The starting design was a nanobody of 123 residues, modelled against Protein yippee-like from Bilateria, possibly a single domain of it.

Target sequence: MGRLFLEHLGGTRLFSCTNCDVFLTNRSELVSTRFTGATGRAFLFNKVVNLDFGEVQDRIMLTGRHMVRDVSCKKCKVKLGWMYEFATDESQRYKEGRVILERALITESEGFPENVVKNQETDTSPAVSSH

Starting nanobody: QVQLQESGGGLVQAGSSLRLACAATGSNFSEYDMGWYRQAPGKQRGMVAIILVLGVTSYADSVKGRFTISRDNAKNTVYLQMNSLKPEDTATYYCHASDMDSYDPSYKRPQYWGQGTQVTVSS

Predicted complex (target, then binder):
Amino acid sequence: MGRLFLEHLGGTRLFSCTNCDVFLTNRSELVSTRFTGATGRAFLFNKVVNLDFGEVQDRIMLTGRHMVRDVSCKKCKVKLGWMYEFATDESQRYKEGRVILERALITESEGFPENVVKNQETDTSPAVSSH
Amino acid sequence: QVQLQESGGGLVQAGSSLRLACAATGSNFSEYDMGWYRQAPGKQRGMVAIILVLGVTSYADSVKGRFTISRDNAKNTVYLQMNSLKPEDTATYYCHASDMDSYDPSYKRPQYWGQGTQVTVSS
């Protein structure tokens, strides 16, 4: 089945893909803004949804050797950053399992989690849905 | 740039507690990720604890549950509360500050170190 399943974490300060506006994460997942990537400033998040993950790669970074995966928007396939699989240096282990999104490739907006729930009750199966 | 001054070291008995402080002067302390590292004689300097600008912390396995790092941005100070001290914790403890981490290995990340404070834990 090739259907696209998209998730939402809720929250009030949202980040979405700048290219296609799909939801990615929120401000409460933000771990650090003290990173840079290929496009400039990059943010480290604890949890991000609606991503495709590339293959594991060894990467030598300023802070040592890491194993990472590129991450791309699940909908539009634009590369957005990377995920840390493993860090060699103990001082860098806090990154493991966390995702970098490049600031230039994401858009921050004011979320409305109650509005998302109410406005996202879209009936796409009229024969089945009674409400 | 930032200058770092550690304090609070000393000689204590095993099982005791000690609180280290690192005062920062010069640049704005609140913009740096901060950490404590330690080096015993004949060993390489190793991470003890870090605290990021936004408050996320990480600890070496050998100190988890015993040590707590914290920061007070109003006082430009980072602390290391050390409980249940062991002789193996004997080391020179260094305060560390770093600016940005970079994906680009050619980027030079500014890092700053204190002079160190000695902690000696006797059995």
């Amino acid at each position: 089945m090739g259907r696209l399943f998209l998730e939402h974490l809720g929250g009030t300060r949202l980040f979405s893909c700048t290219n296609c506006d799909v939801f990615l994460t929120n401000r409460s997942e933000l771990v650090s803004t003290r990173f840079t990537g290929a496009t400039g400033r990059a943010f480290l998040f604890n949890k991000v949804v609606n991503l495709d993950f590339g293959e594991v790669q060894d990467r030598i970074m300023l802070t040592g050797r890491h194993m990472v995966r590129d991450v791309s928007c699940k909908k539009c396939k634009v590369k957005l950053g990377w995920m840390y699989e493993f860090a060699t240096d103990e001082s860098q282990r806090y990154k493991e399992g966390r995702v970098i999104l490049e600031r230039a490739l994401i858009t921050e907006s004011e979320g409305f989690p109650e509005n998302v729930v109410k406005n996202q009750e879209t009936d796409t199966s009229p024969a089945v849905s009674s409400h | 740039q930032v200058q770092l001054q550690e304090s609070g070291g000393g000689l204590v008995q095993a099982g005791s507690s000690l609180r280290l402080a690192c005062a920062a002067t010069g640049s704005n302390f609140s913009e740096y990720d901060m950490g404590w590292y330690r080096q015993a004689p004949g060993k390489q300097r190793g991470m003890v604890a870090i605290i990021l600008v936004l408050g996320v912390t990480s600890y070496a396995d050998s100190v988890k549950g015993r040590f707590t790092i914290s920061r007070d941005n109003a006082k430009n100070t980072v602390y290391l509360q050390m409980n249940s001290l062991k002789p193996e914790d004997t080391a020179t403890y260094y305060c560390h500050a770093s600016d940005m981490d970079s994906y680009d290995p050619s980027y030079k990340r500014p890092q700053y170190w204190g002079q160190g404070t000695q902690v000696t834990v006797s059995s």

All structures and binding outcomes here were computed, and none was measured. Residues are numbered sequentially along each chain, without an antibody numbering scheme.

The nanobody laid CDR3 along the target loop running from Arg34 to Ala38, with backbone hydrogen bonds from its Asp101 and Tyr103. In CDR2, Ile50 and Leu52 rested on target Tyr94, while Val53, Leu54 and Val56 met target Arg34, Leu30 and Val31, respectively. Glu31 in CDR1 reached target Arg34, and framework Met47 and Asp61 lay by the target helix bearing Glu90. Each candidate was made by editing the template, meaning the best nanobody so far, and was compared with it.

The first candidate was D101E. In CDR3, Asp101 paired its backbone with target Arg34 and Thr36, packed against Phe35 and Thr63, and formed a salt bridge with Lys95. With this edit, binding held steady, per the model, and the template stayed. Glutamate kept the backbone bonds and salt bridge but left Thr63. Retaining the negative charge probably made the extra methylene tolerable.

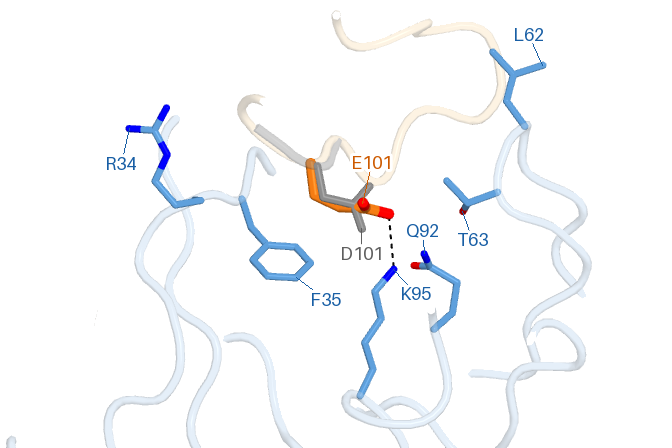
D101E near target Arg34, Phe35, Thr63 and Lys95, with the old side chain gray, the new one orange and target residues blue. In every panel, a dashed line is a polar contact in that particular model; the description keeps to bonds found in a majority of the models.

Next came E31M, in CDR1, where Glu31 was linked to target Arg34 by a hydrogen bond involving backbone. Carrying this edit, the binder was predicted to be impaired in binding. Methionine kept the bond, and binder Tyr103 picked up target Met61, so the contacts did not explain the decline. An acid near the positive arginine may have been useful.

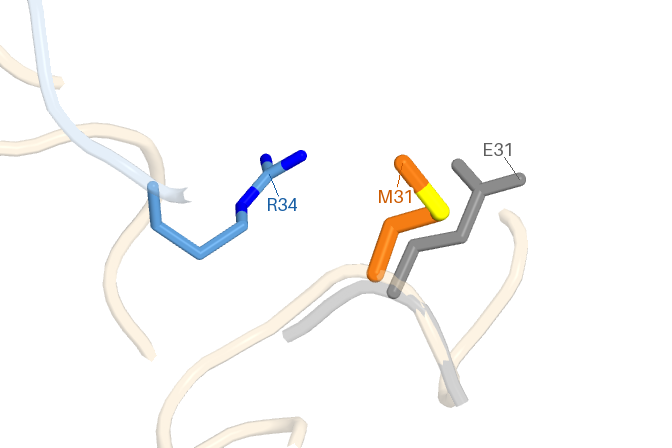
E31M beside target Arg34.

D101M replaced the aspartate that bridged to target Lys95. The variant was predicted to bind far less avidly than the template. The model could not place it on the target with confidence. Methionine is long and uncharged, so it presumably left the lysine without a partner.

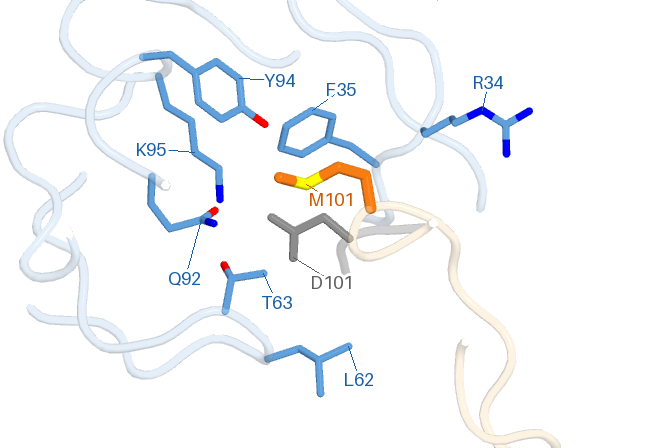
D101M with target Arg34, Phe35, Thr63 and Lys95.

D101N/S102Y changed that same aspartate and its neighbor Ser102, which hydrogen-bonded to target Thr36. After these edits, the binder showed a large predicted loss in affinity. No reliable binding arrangement emerged. Asparagine has aspartate's shape without its charge, and tyrosine is much bulkier than serine, so either could have been responsible.

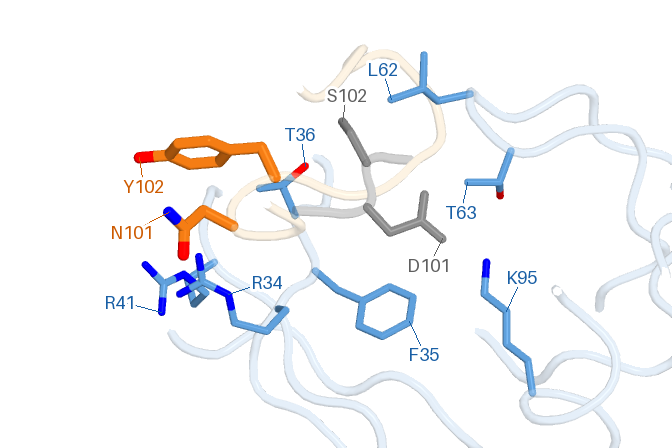
D101N/S102Y laid onto the earlier design's pose, near target Arg34, Thr36 and Lys95.

D33N/D101K paired an edit at Asp33 of CDR1, which only grazed target Arg34, with a charge reversal at the residue bridging to target Lys95. Due to these edits, the modelled interaction was severely undermined. Its geometry became uncertain. A lysine facing Lys95 would be expected to repel it, though the loss of Asp33 may also have contributed.

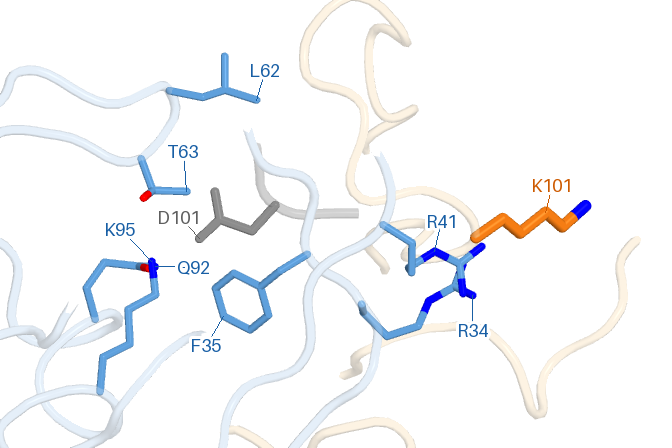
D101K, with the variant laid onto the earlier design's pose, near target Arg34, Thr63 and Lys95.

S58L was tried in CDR2, where Ser58 just brushed target Tyr94. Binding dropped sharply, per the model, which found no dependable pose. So light an original contact explained little, but a branched leucine may have crowded a spot suited to a small polar residue.

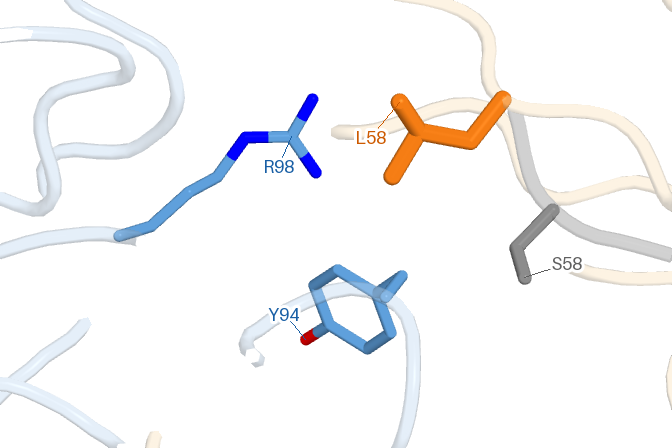
S58L near target Tyr94 and Arg98.

Y107F removed the hydroxyl from Tyr107, a CDR3 residue in marginal contact with target Leu62. Carrying this edit, the binder was improved in predicted binding. Phenylalanine packed against Leu62, plausibly because a wholly nonpolar ring settles more easily on a leucine. This candidate became the template.

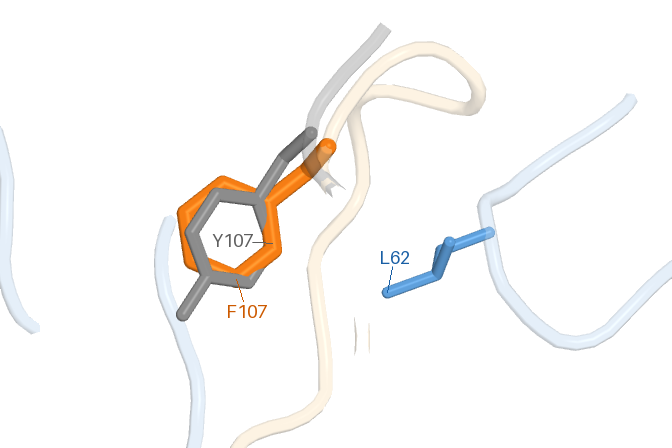
Y107F beside target Leu62.

D101E was then made on the new template, where Asp101 had added a hydrogen bond to target Thr63 to its earlier contacts. The variant was predicted to bind less avidly than the template. Glutamate reproduced all those contacts, leaving no obvious cause. Perhaps the longer, more flexible side chain cost more to hold in this slightly different setting.

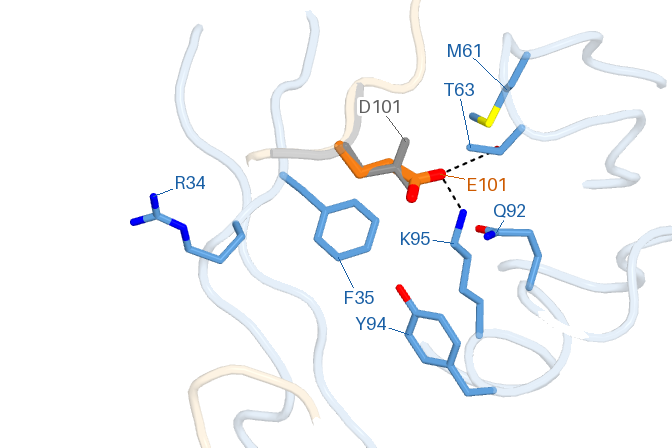
D101E among target Arg34, Phe35, Thr63 and Lys95.

D101E/Y103Q combined the longer acid with an edit at Tyr103, which paired its backbone with target Thr36 and lay against Gly37, Ala38 and Trp82. After these edits, the binder showed a loss in computed affinity. Gln103 touched target Arg59 and Trp82 but gave up the backbone pairing, and Glu101 left Thr63. Binder Asp61 hydrogen-bonded to target Glu90, though this put like charges close together. Because D101E alone had also scored lower on this template, the glutamine's share was unclear.

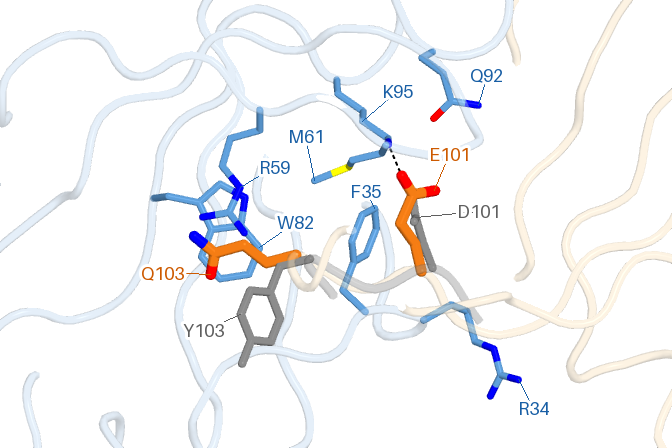
D101E/Y103Q near target Arg34, Arg59, Trp82 and Lys95.

D101S put a small, neutral residue in place of the aspartate that engaged target Thr63 and Lys95. Due to this edit, the predicted interaction was undermined. The nanobody shifted, leaving serine only skimming target Arg34. Binder Met100 and Tyr103 made new contacts with that arginine, while Glu31 and Val53 lost theirs. The aspartate had apparently helped hold the loop in register.

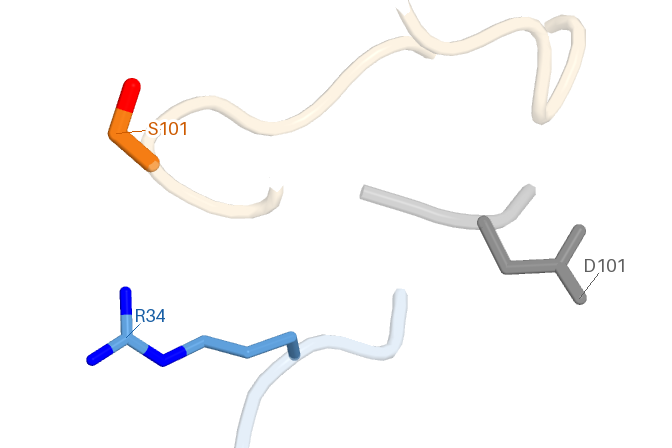
D101S near target Arg34, with the old binder laid onto the new pose.

E31W was tried at the CDR1 glutamate that hydrogen-bonded to target Arg34. Binding fell steeply, per the model, and the nanobody could not be positioned with confidence. Like methionine, tryptophan removed the charge near the arginine, and its bulk may have added to the cost.

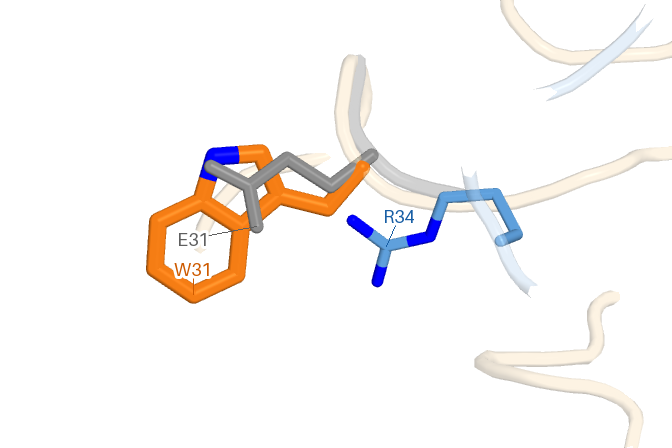
E31W beside target Arg34.

V56L lengthened Val56 in CDR2, which rested on target Val31. Carrying this edit, the binder was predicted to be improved in binding. Leucine kept Val31 and also reached target Tyr94 and Arg98. The wider packing seemingly outweighed the contacts lost between binder Tyr37 and target Ser91, and between binder Met100 and target Thr36. V56L joined Y107F in the template.

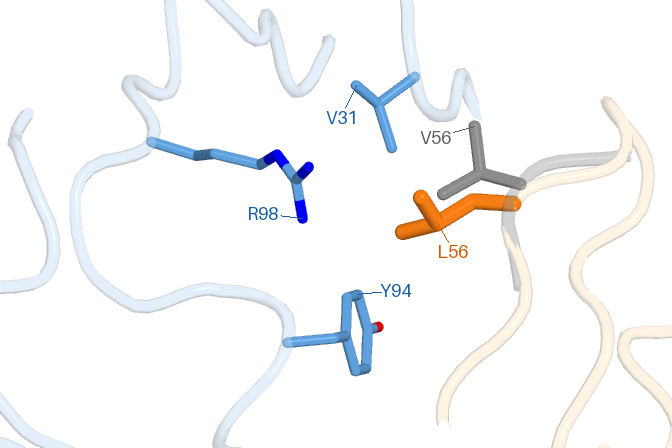
V56L among target Val31, Tyr94 and Arg98.

D101E was made on this template too, with Asp101 still bonded to target Arg34, Thr36, Thr63 and Lys95. The variant was expected to bind less avidly than the template. Glutamate preserved those links, and binder Met100 regained target Thr36, but binder Ser102 lost target Leu62 and binder Pro105 lost target Met61. The extra length may have nudged the rest of CDR3 away from that surface.

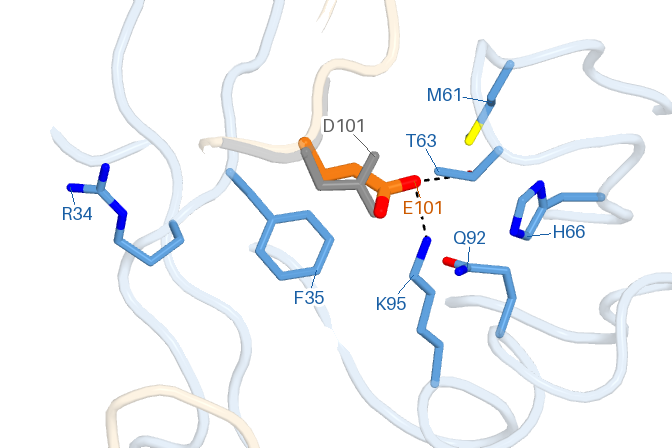
D101E with target Arg34, Met61, Thr63 and Lys95.

D99Y/Y103W changed two CDR3 residues. Asp99 formed a salt bridge with target Arg34, while Tyr103 paired its backbone with target Thr36 and packed on Gly37, Met61 and Trp82. After these edits, the binder showed a predicted gain in affinity. Tyr99 traded the salt bridge for hydrogen bonding and packing against Arg34. Trp103 kept the tyrosine's contacts and extended to target Ala38 and Arg59, and binder Met100 returned to Thr36. Aromatic rings can lie well against arginines, and the broader indole probably covered more surface, but neither edit was tested alone. Both were carried into the template.

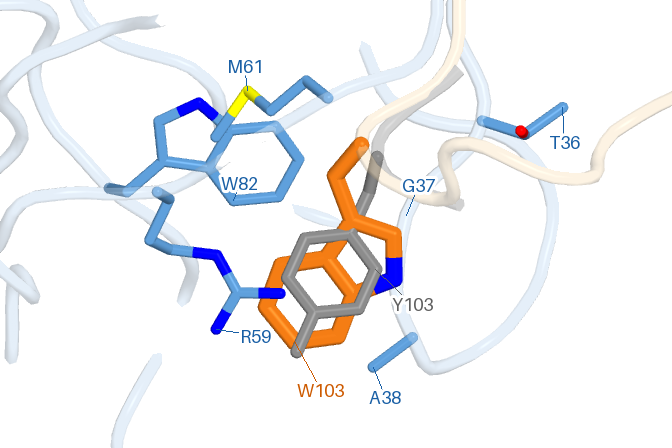
Y103W with target Thr36, Gly37, Ala38, Arg59, Met61 and Trp82.

L56F placed a ring where the CDR2 leucine touched target Val31, Tyr94 and Arg98. With this edit, the modelled interaction was essentially undisturbed. Phenylalanine met the same residues, while binder Leu54 slipped off Val31. Once a side chain spanned this patch, further bulk seemed to add nothing, and the template kept leucine.

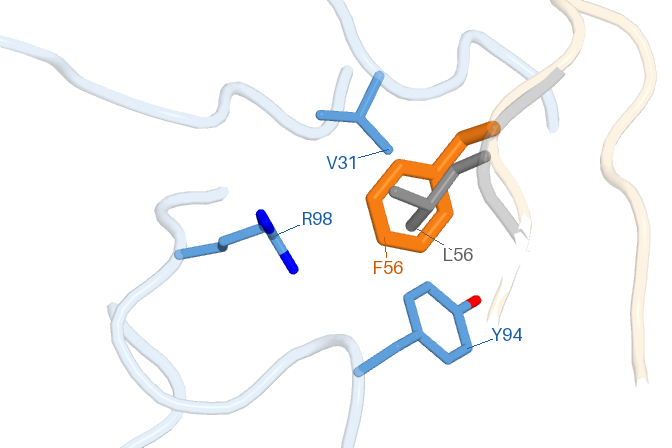
L56F among target Val31, Tyr94 and Arg98.

E31Q/I50Y was tried next, altering the CDR1 residue bonded to target Arg34 and the CDR2 residue packed against target Tyr94. Binding dropped heavily, per the model. Gln31 scarcely reached the arginine, and Tyr50 found no stable partner. Binder Val53 lost its contact with Arg34, and Tyr99 its hydrogen bonds to it. The missing charge, the larger residue at position 50, or both could have loosened the fit.

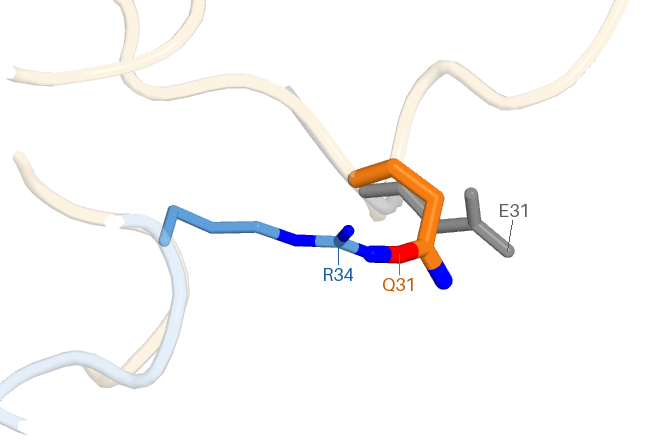
E31Q beside target Arg34.

D101V set a branched, nonpolar residue where aspartate bonded to target Thr63 and Lys95. Carrying this edit, the binder was greatly impaired in predicted binding. Valine kept the backbone pairing and the packing on target Phe35, but lost Thr63 and Lys95. Binder Val53 and Tyr99 also gave up contacts with target Arg34. Backbone pairing apparently could not make up for the missing carboxylate.

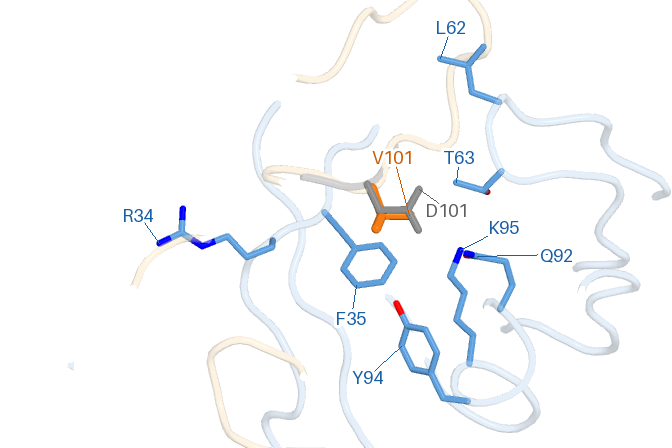
D101V with target Arg34, Phe35, Thr63 and Lys95.

D101Y/D104E replaced the aspartate bridging to target Lys95 and lengthened Asp104, a CDR3 residue in faint contact with target Leu62. The variant was predicted to bind far less avidly than the template. Tyr101 merely brushed target Arg34, Thr36 and Thr63, with neither backbone pairing nor salt bridge, and Glu104 stayed peripheral. Binder Val53, Tyr99 and Met100 lost contacts as well. Earlier results made position 101 the likelier cause, though the edits were not separated.

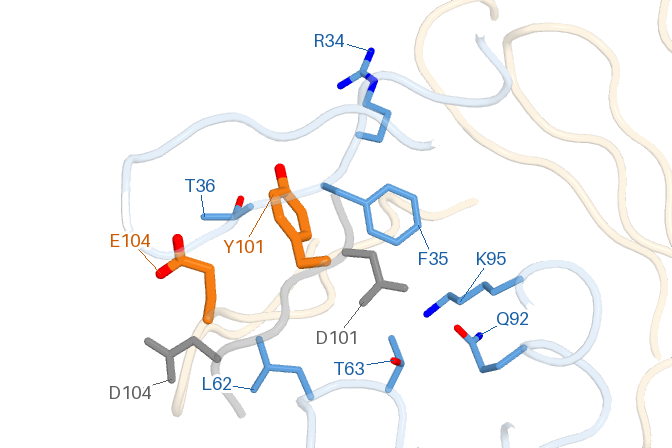
D101Y/D104E near target Arg34, Thr36, Leu62, Thr63 and Lys95.

The best design overall carried V56L/D99Y/Y103W/Y107F. It was predicted to bind far better than the starting nanobody, with a confidently modelled interface.

Final nanobody: QVQLQESGGGLVQAGSSLRLACAATGSNFSEYDMGWYRQAPGKQRGMVAIILVLGLTSYADSVKGRFTISRDNAKNTVYLQMNSLKPEDTATYYCHASYMDSWDPSFKRPQYWGQGTQVTVSS

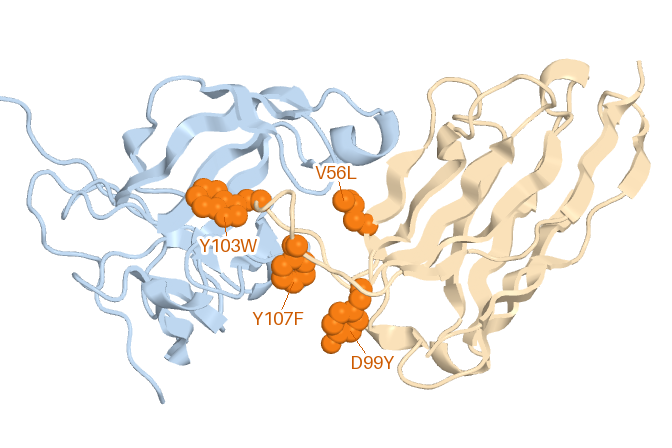
The whole final complex, with the target pale blue, the binder pale orange and side chains that differ from the start as orange spheres.

For this target, the predictions favor a CDR3 that pairs its backbone with target Arg34 and Thr36, anchored by a short acid at binder position 101 that reaches target Thr63 and Lys95. Aspartate suited it best, with glutamate at most matching it. Glutamate was also preferred at binder position 31, near target Arg34.

Around these polar contacts, the predictions favor nonpolar and aromatic packing. That means phenylalanine at binder position 107 against target Leu62, and leucine or phenylalanine at 56 across target Val31, Tyr94 and Arg98. Tyrosine at 99 against target Arg34 and tryptophan at 103 by target Arg59, Met61 and Trp82 were supported as a pair. Binder Met100 and Leu52 also lined the interface but were never varied.

The predictions argue against removing the acid at binder position 101 or 31, and against leucine at 58, even though the serine there made little contact. Tyrosine at 50 or 102 and glutamine at 103 deserve caution, although each appeared only alongside another edit.